Scientist: This site on pEK499-p136 HEPN domain-containing protein, from the Chryseobacterium group, mixes greasy side chains with charged and polar ones. How does a two-helix, 66-residue minibinder cover the former without stranding the latter away from water?

The target sequence is: MSYYTQQEYDFVQRTKIILEQYQKLKISANEKYEITLLINCFTGLLILPQQYWFDNLPNEIISEKEWGIKTEYINIIAGNNKSVKEIVRHLRNSVAHYKFEVFENQKKEIKSIKFKDYTTNGVITFEGEVPVKNLNIFLNKFSNWFLEEMKK

The starting binder is: SNNGMSLDELQEKRRKIEANLRNLADLIESLERRGVDATAVRDAYEALEAWHDAVQREIERRIAAQ

This is the structural model for those sequences.
Amino acid sequence: MSYYTQQEYDFVQRTKIILEQYQKLKISANEKYEITLLINCFTGLLILPQQYWFDNLPNEIISEKEWGIKTEYINIIAGNNKSVKEIVRHLRNSVAHYKFEVFENQKKEIKSIKFKDYTTNGVITFEGEVPVKNLNIFLNKFSNWFLEEMKK
Amino acid sequence: SNNGMSLDELQEKRRKIEANLRNLADLIESLERRGVDATAVRDAYEALEAWHDAVQREIERRIAAQ
Repeated sequence: MSYYTQQEYDFVQRTKIILEQYQKLKISANEKYEITLLINCFTGLLILPQQYWFDNLPNEIISEKEWGIKTEYINIIAGNNKSVKEIVRHLRNSVAHYKFEVFENQKKEIKSIKFKDYTTNGVITFEGEVPVKNLNIFLNKFSNWFLEEMKK
Repeated sequence: SNNGMSLDELQEKRRKIEANLRNLADLIESLERRGVDATAVRDAYEALEAWHDAVQREIERRIAAQ
């Protein structure tokens, strides 16, 4: 057995625990390390693991109930495919290429993150603004799906 | 193929893991400076170190097989 797969599982599991700690922390939402924490969790869950795991993502339409993300958060998507698999692909590309912006409310609390994806020619293919609360729910739901997928 | 990664792809993954280790270390330091419990982040850091070691061993194995 490859230590590679076990180490991926262990890291994903630990990343999920970080997300749970984040939900319990009584820390100002406008502090810079909260974004660093979310982006590190996102990277650890969606970017560092081997991509072939994500071939098994559902083709169902993404929803707040199952995934924390409403289709209303998505302003642009080429091909109009709002399946979980396609949304995750766009979010991964956005974060991997640093094509996202953080928005704050008037109290300097982080409100939302806008993600963008592009073709290699620079044509926008995805734009979605996700409230931080919903992004946290999404990462938790995704981590649970991923841990179960990796056990198979 | 089992992992499907070339040596170049493994070396790129190692670089990404190393950058993430640095970012987690900075997060730990920030949390501890503020008196916030960083245990979960330290545990993730250790797991990522183990993953780094596994990737490093595979890189070394492939280089030795050349």

Colleague: Every structure and outcome here is a model's prediction, untested by experiment. Initially, the binder's first helix lies against target Tyr33, Asn40 and Leu48, and its second against target Phe11 and Ile18. Each variant is compared with the baseline, the best design so far.

Scientist: What does N3Q+L10I+A47K do?

Colleague: Predicted binding is much weaker. In the binder's first helix, Ile10 loses leucine's contact with target Tyr4, while loop residue Gln3 only grazes target Gln50. On the second helix, Lys47 keeps alanine's contacts with target Asp10 and Phe11 but also meets target Arg14, where like charges may repel.

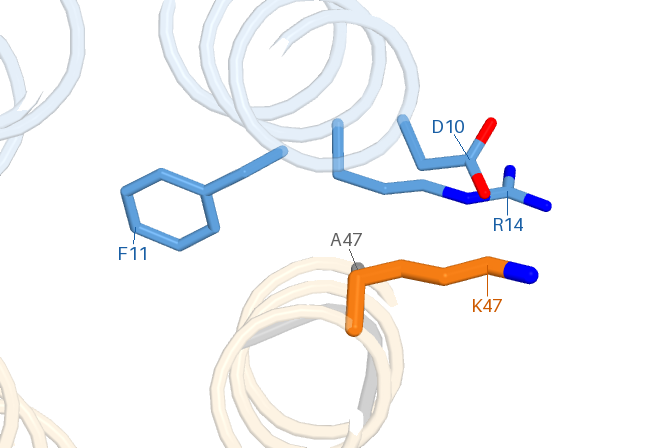
A47K beside target Asp10, Phe11 and Arg14, with the old side chain gray, the new one orange and target residues blue. Dashes in these pictures mark polar contacts in a single prediction; the description keeps to bonds found in a majority of the models.

Scientist: And N23L+A50S?

Colleague: It underperforms badly in silico. Binder position 23 skims target Asn40 before and after, as position 50 does target Gln7. Binder Ala40 loses target Ile18 and Gln21, but contacts form elsewhere, so the size of the drop is unexplained.

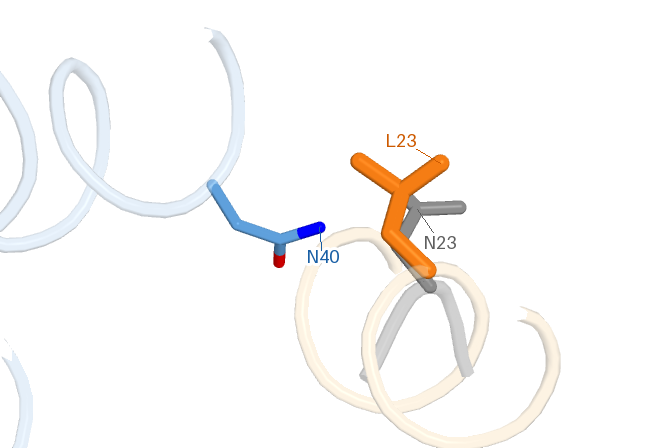
N23L near target Asn40.

Scientist: How does L27Q+S30I+D43E fare?

Colleague: The modelled interface improves, making this the baseline. On the binder's first helix, Gln27 keeps leucine's contact with target Tyr33 and adds target Leu37, while Ile30 reaches that tyrosine, which serine did not. On the second, Glu43 forms a salt bridge with target Arg14, which the shorter aspartate hardly reached. Any of them could contribute.

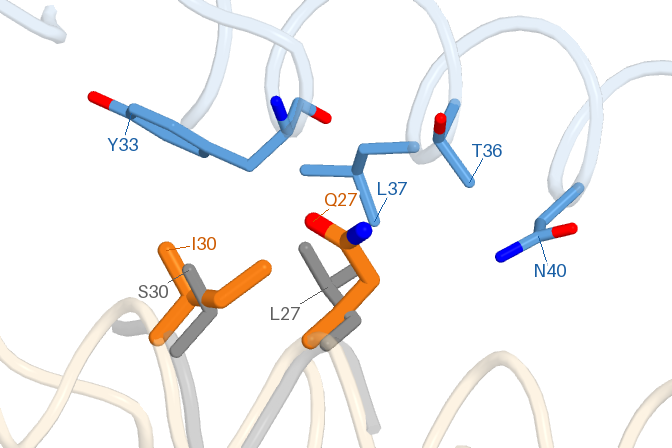
L27Q and S30I with target Tyr33, Thr36, Leu37 and Asn40.

Scientist: What about R34H+E58R?

Colleague: That is predicted to be severely damaging. Binder His34 rests on target Tyr33 as arginine did, but Arg58, on the second helix, loses glutamate's packing and hydrogen bond with target Tyr3. Swapping an acceptor for a donor may be part of the cost.

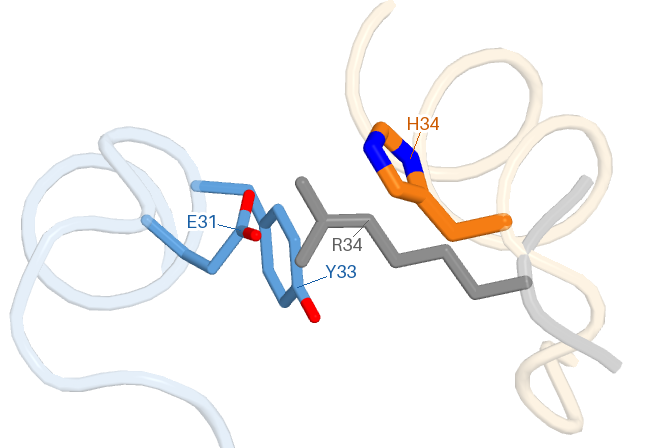
R34H beside target Glu31 and Tyr33.

Scientist: Suppose the replacements are L10S+A47D+E58Y.

Colleague: The variant does far worse in silico, with no reliable placement on the target. In the baseline, binder Leu10, Ala47 and Glu58 touch target Tyr4, Phe11 and Tyr3, respectively. Aspartate could be costly to bury beside phenylalanine, though the new contacts are unknown.

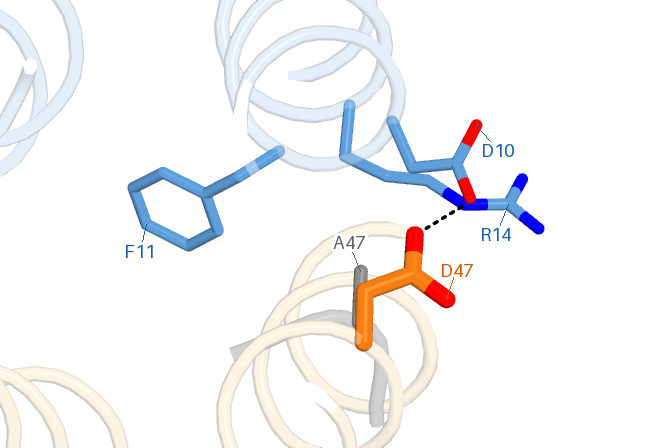
A47D with target Asp10, Phe11 and Arg14.

Scientist: What happens with R34K+D37L?

Colleague: The modelled interaction gets much weaker. Binder Lys34 stays on target Tyr33 and gains a salt bridge with target Glu31. In the loop between the helices, however, Leu37 loses the backbone hydrogen bond that Asp37 made to target Gln21. Leucine has that backbone too, so the loop may have shifted.

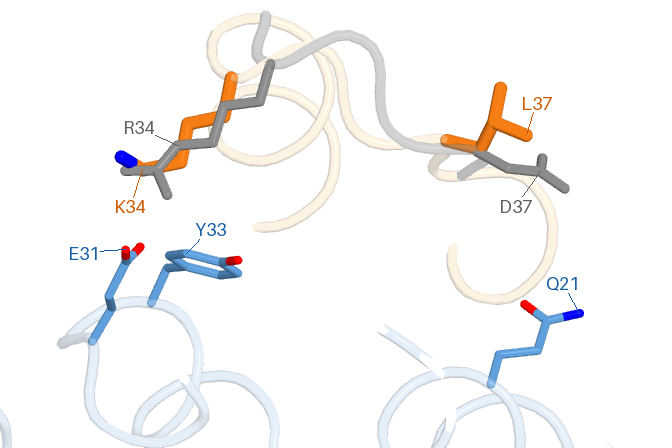
R34K and D37L with target Gln21, Glu31 and Tyr33.

Scientist: And K13L+N20F?

Colleague: It is predicted to be advantageous and becomes the baseline. In the binder's first helix, Asn20 touched only target Leu48, whereas Phe20 also covers target Phe11, Asn40, Thr43 and Gly44. Glycine's lack of a side chain plausibly leaves room for the ring. Binder position 13 trades a hydrogen bond to target Leu48's backbone for packing against target Tyr4, so the credit cannot be divided.

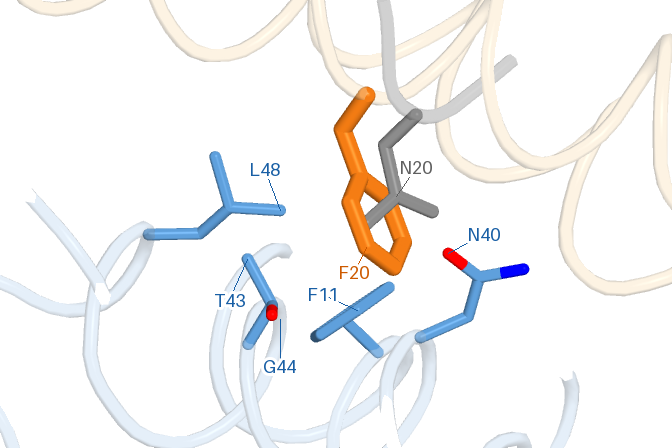
N20F among target Phe11, Asn40, Thr43, Gly44 and Leu48.

Scientist: Where does L13F+E58V lead?

Colleague: To a sharp deterioration of the modelled interface. Binder Phe13 touches target Leu48 instead of Tyr4, and Val58 gives up glutamate's hydrogen bond to target Tyr3. Binder Met5 and Leu10 also lose contacts, suggesting a looser hold on the target's N-terminal loop.

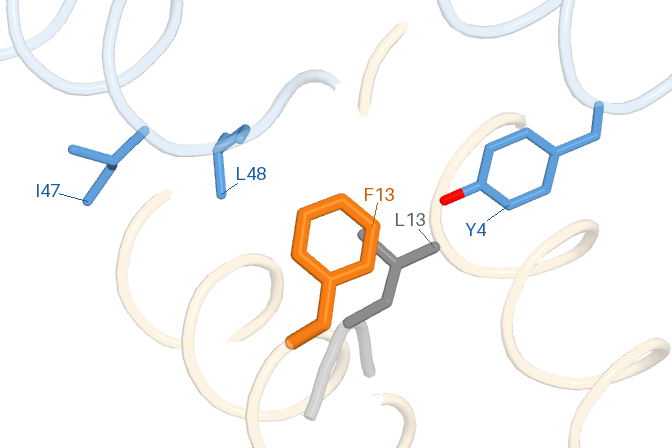
L13F with target Tyr4, Ile47 and Leu48.

Scientist: How about N3S+Q27Y+R34H?

Colleague: It underperforms heavily in silico, and its position on the target is uncertain. Binder Asn3 had only glancing contacts, and Arg34 lay on target Tyr33. Binder Gln27 was hydrogen-bonding to target Asn40 and the backbones of target Tyr33 and Leu37, an arrangement that a bulky tyrosine might not reproduce.

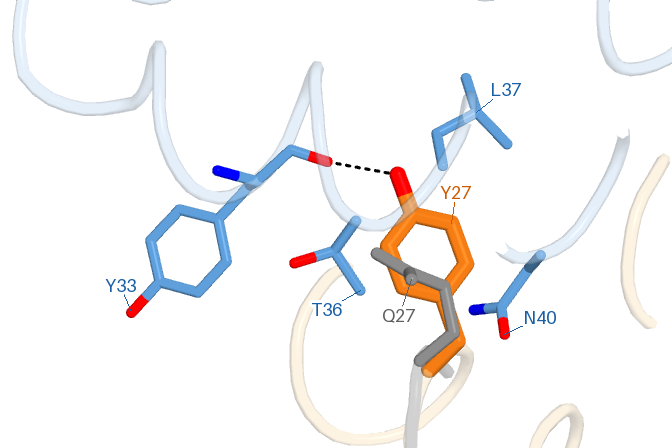
Q27Y with target Tyr33, Thr36, Leu37 and Asn40.

Scientist: What does L48Q+E58H give?

Colleague: Far weaker predicted binding, without a dependable pose. The binder's Leu48, on the second helix, sat against Phe11 and the target's own Leu48, a greasy setting that probably suits an amide poorly. Binder Glu58, the partner of target Tyr3, is also gone, which clouds the cause.

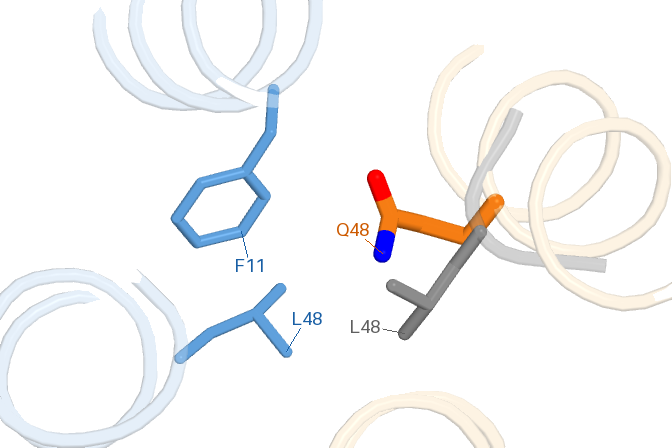
L48Q beside target Phe11 and Leu48.

Scientist: And N3S+F20N+W51Y?

Colleague: The modelled interface deteriorates greatly. Binder Asn20 retains only target Leu48 from phenylalanine's broad footprint, and Ser3 remains peripheral. On the second helix, Tyr51 hydrogen-bonds to target Glu8 and the backbone of target Leu48, but loses tryptophan's packing on target Phe11 and Leu48. The new bonds apparently cannot repay the lost nonpolar burial.

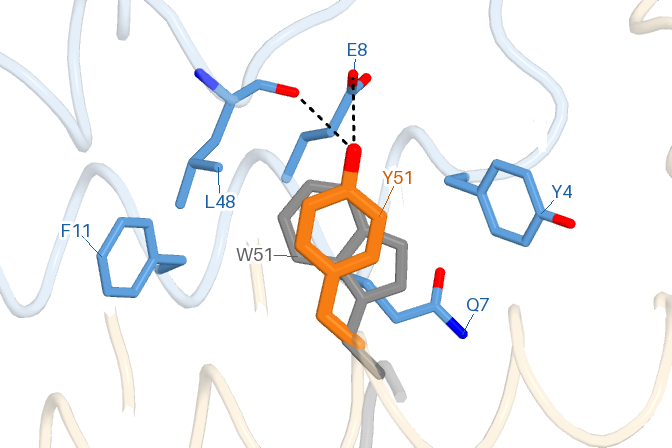
W51Y with target Tyr4, Gln7, Glu8, Phe11 and Leu48.

Scientist: What comes of K16Q+V36H+A40G?

Colleague: It is predicted to be highly damaging. Binder Gln16 only brushes target Ile47, where lysine packed, and loop residue His36 touches target Ile27 instead of valine's Tyr33. Binder Gly40 lacks the methyl that met target Ile18, and glycine may also destabilize the second helix.

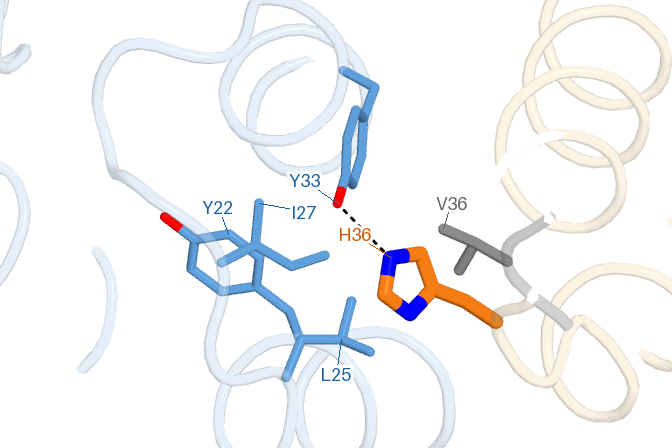
V36H with target Tyr22, Leu25, Ile27 and Tyr33.

Scientist: How does S1M+L31H compare?

Colleague: It is predicted to be tolerated, about level with the baseline, which stays. The binder's first residue loses its contact with target Met1. Late in the first helix, His31 keeps leucine's contact with target Tyr33 and adds target Leu37, so a flat, more polar ring seems to fit there.

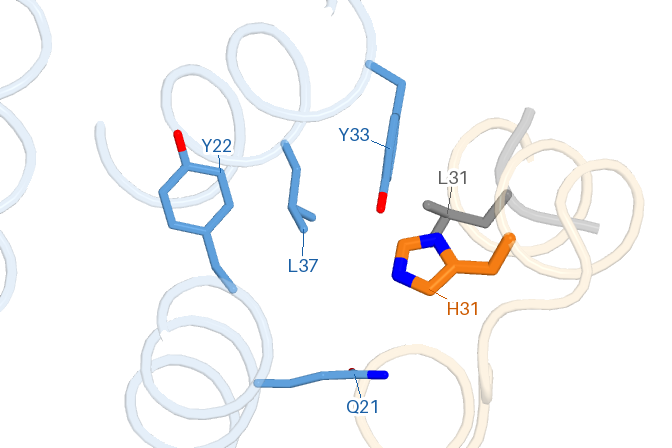
L31H with target Gln21, Tyr22, Tyr33 and Leu37.

Scientist: And I17V+L31I?

Colleague: Predicted binding becomes much weaker. Binder position 17 scarcely meets target Leu48 either way, but Ile31 largely loses target Tyr33. Unlike leucine and histidine, isoleucine branches right beside the backbone, which may limit its reach. Binder Gln27 also loses its hydrogen bond to target Leu37's backbone.

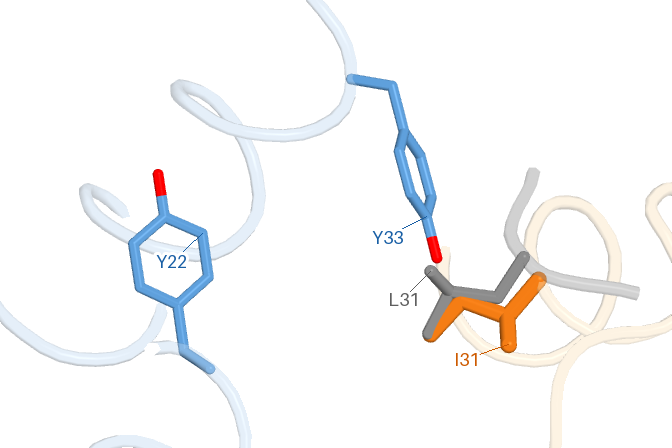
L31I near target Tyr22 and Tyr33.

Scientist: What about N2Y+I30S?

Colleague: It outperforms the baseline in silico and replaces it. In the binder's N-terminal tail, Asn2 merely grazed target Met1, while Tyr2 packs against target Thr5 and hydrogen-bonds to target Gln7. Binder Ser1 gains hydrogen bonds to the backbones of target Ser2 and Tyr4. This anchoring may outweigh the losses, as binder position 30 leaves target Tyr33, and binder Met5 and Leu10 leave target Tyr4.

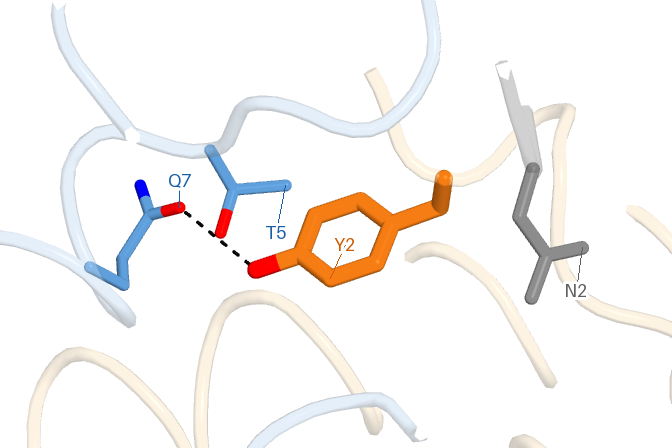
N2Y with target Thr5 and Gln7, the old binder laid onto the new pose.

Scientist: What does Q27H+A47R do?

Colleague: The modelled interaction gets weaker. Binder His27 packs against target Tyr33 and Leu37 but lacks glutamine's hydrogen bonds to target Asn40 and the Leu37 backbone. Binder Arg47 turns alanine's contact with target Asp10 into a salt bridge, yet also lies against positively charged target Arg14, which may offset that gain.

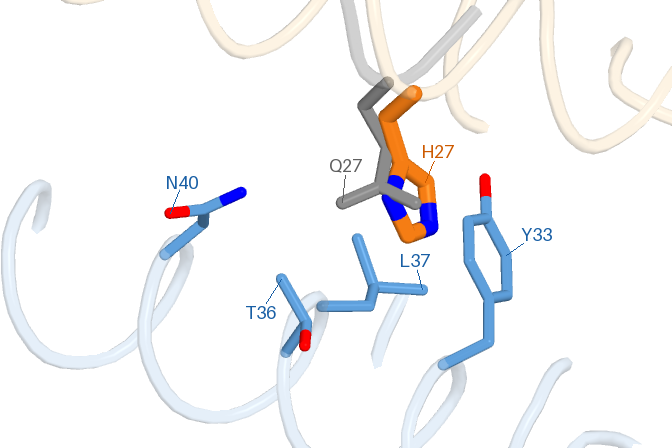
Q27H with target Tyr33, Thr36, Leu37 and Asn40.

Scientist: And S1Y+Y2Q?

Colleague: It underperforms by a wide margin in silico. Binder Tyr1 makes no lasting contact where serine bonded to the target's backbone, and Gln2 only skims target Met1, abandoning target Thr5 and Gln7. Shifting the aromatic ring by one position appears to undo the tail's anchoring.

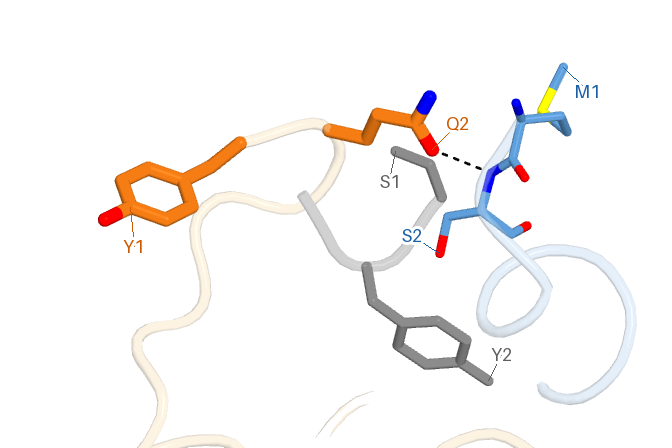
S1Y and Y2Q near target Met1 and Ser2, the old binder laid onto the new pose.

Scientist: How does I17P+F20L+A47E fare?

Colleague: Predicted binding is far weaker, and no trustworthy pose emerges. Binder Ile17 hardly touched the target, but proline could kink the first helix. Binder Leu20 offers less surface than the ring over target Phe11 and Gly44, and Glu47 puts an acid where alanine touched target Asp10. All are plausible causes.

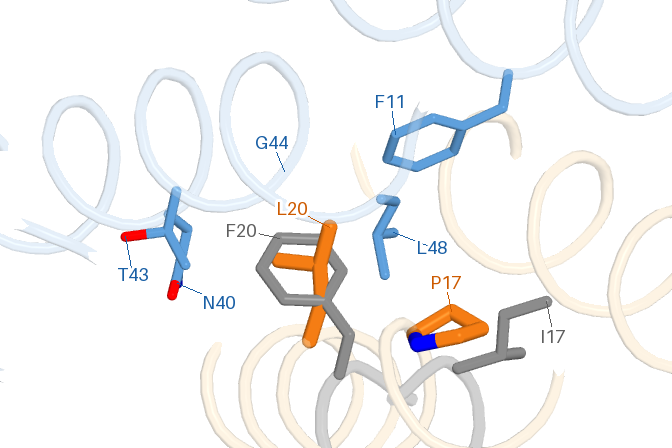
F20L and I17P with target Phe11, Asn40, Thr43, Gly44 and Leu48, the variant laid onto the earlier design's pose.

Scientist: Which design is best overall?

Colleague: The one carrying N2Y+K13L+N20F+L27Q+D43E, with position 30 back to serine. It far outperforms the start in silico, and its interface is confidently predicted.

Its sequence is: SYNGMSLDELQELRRKIEAFLRNLADQIESLERRGVDATAVREAYEALEAWHDAVQREIERRIAAQ

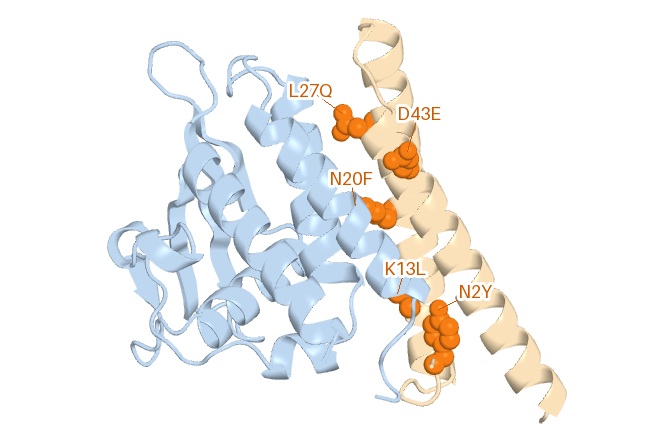
The final complex, target pale blue and binder pale orange, with side chains that differ from the start as orange spheres.

Scientist: So what does this target want from a binder?

Colleague: The predictions favor a nonpolar core, with binder Phe20, Leu48 and Trp51 around target Phe11, and both aromatic rings also covering target Leu48. Binder Ala40 and Val41 supply compact contacts with target Ile18, and Lys16 lies against target Ile47.

Around that core, they favor precise polar partners: binder Gln27's amide for target Asn40 and the Leu37 backbone, Glu43's long acidic side chain for target Arg14, and Ser1 with aromatic Tyr2 along the target's N-terminal stretch. Binder Arg34 pairs with target Glu31 and rests on target Tyr33, which also accepts leucine or histidine at binder position 31.

The predictions argue against shrinking the core aromatics, making binder Leu48 polar, putting proline in the first helix, or charging binder Ala47. Every variant replacing binder Glu58 also fares badly, although it makes no steady contact in the final model. Since replacements always come in groups, these preferences are inferences, and an added salt bridge or hydrogen bond does not guarantee stronger predicted binding.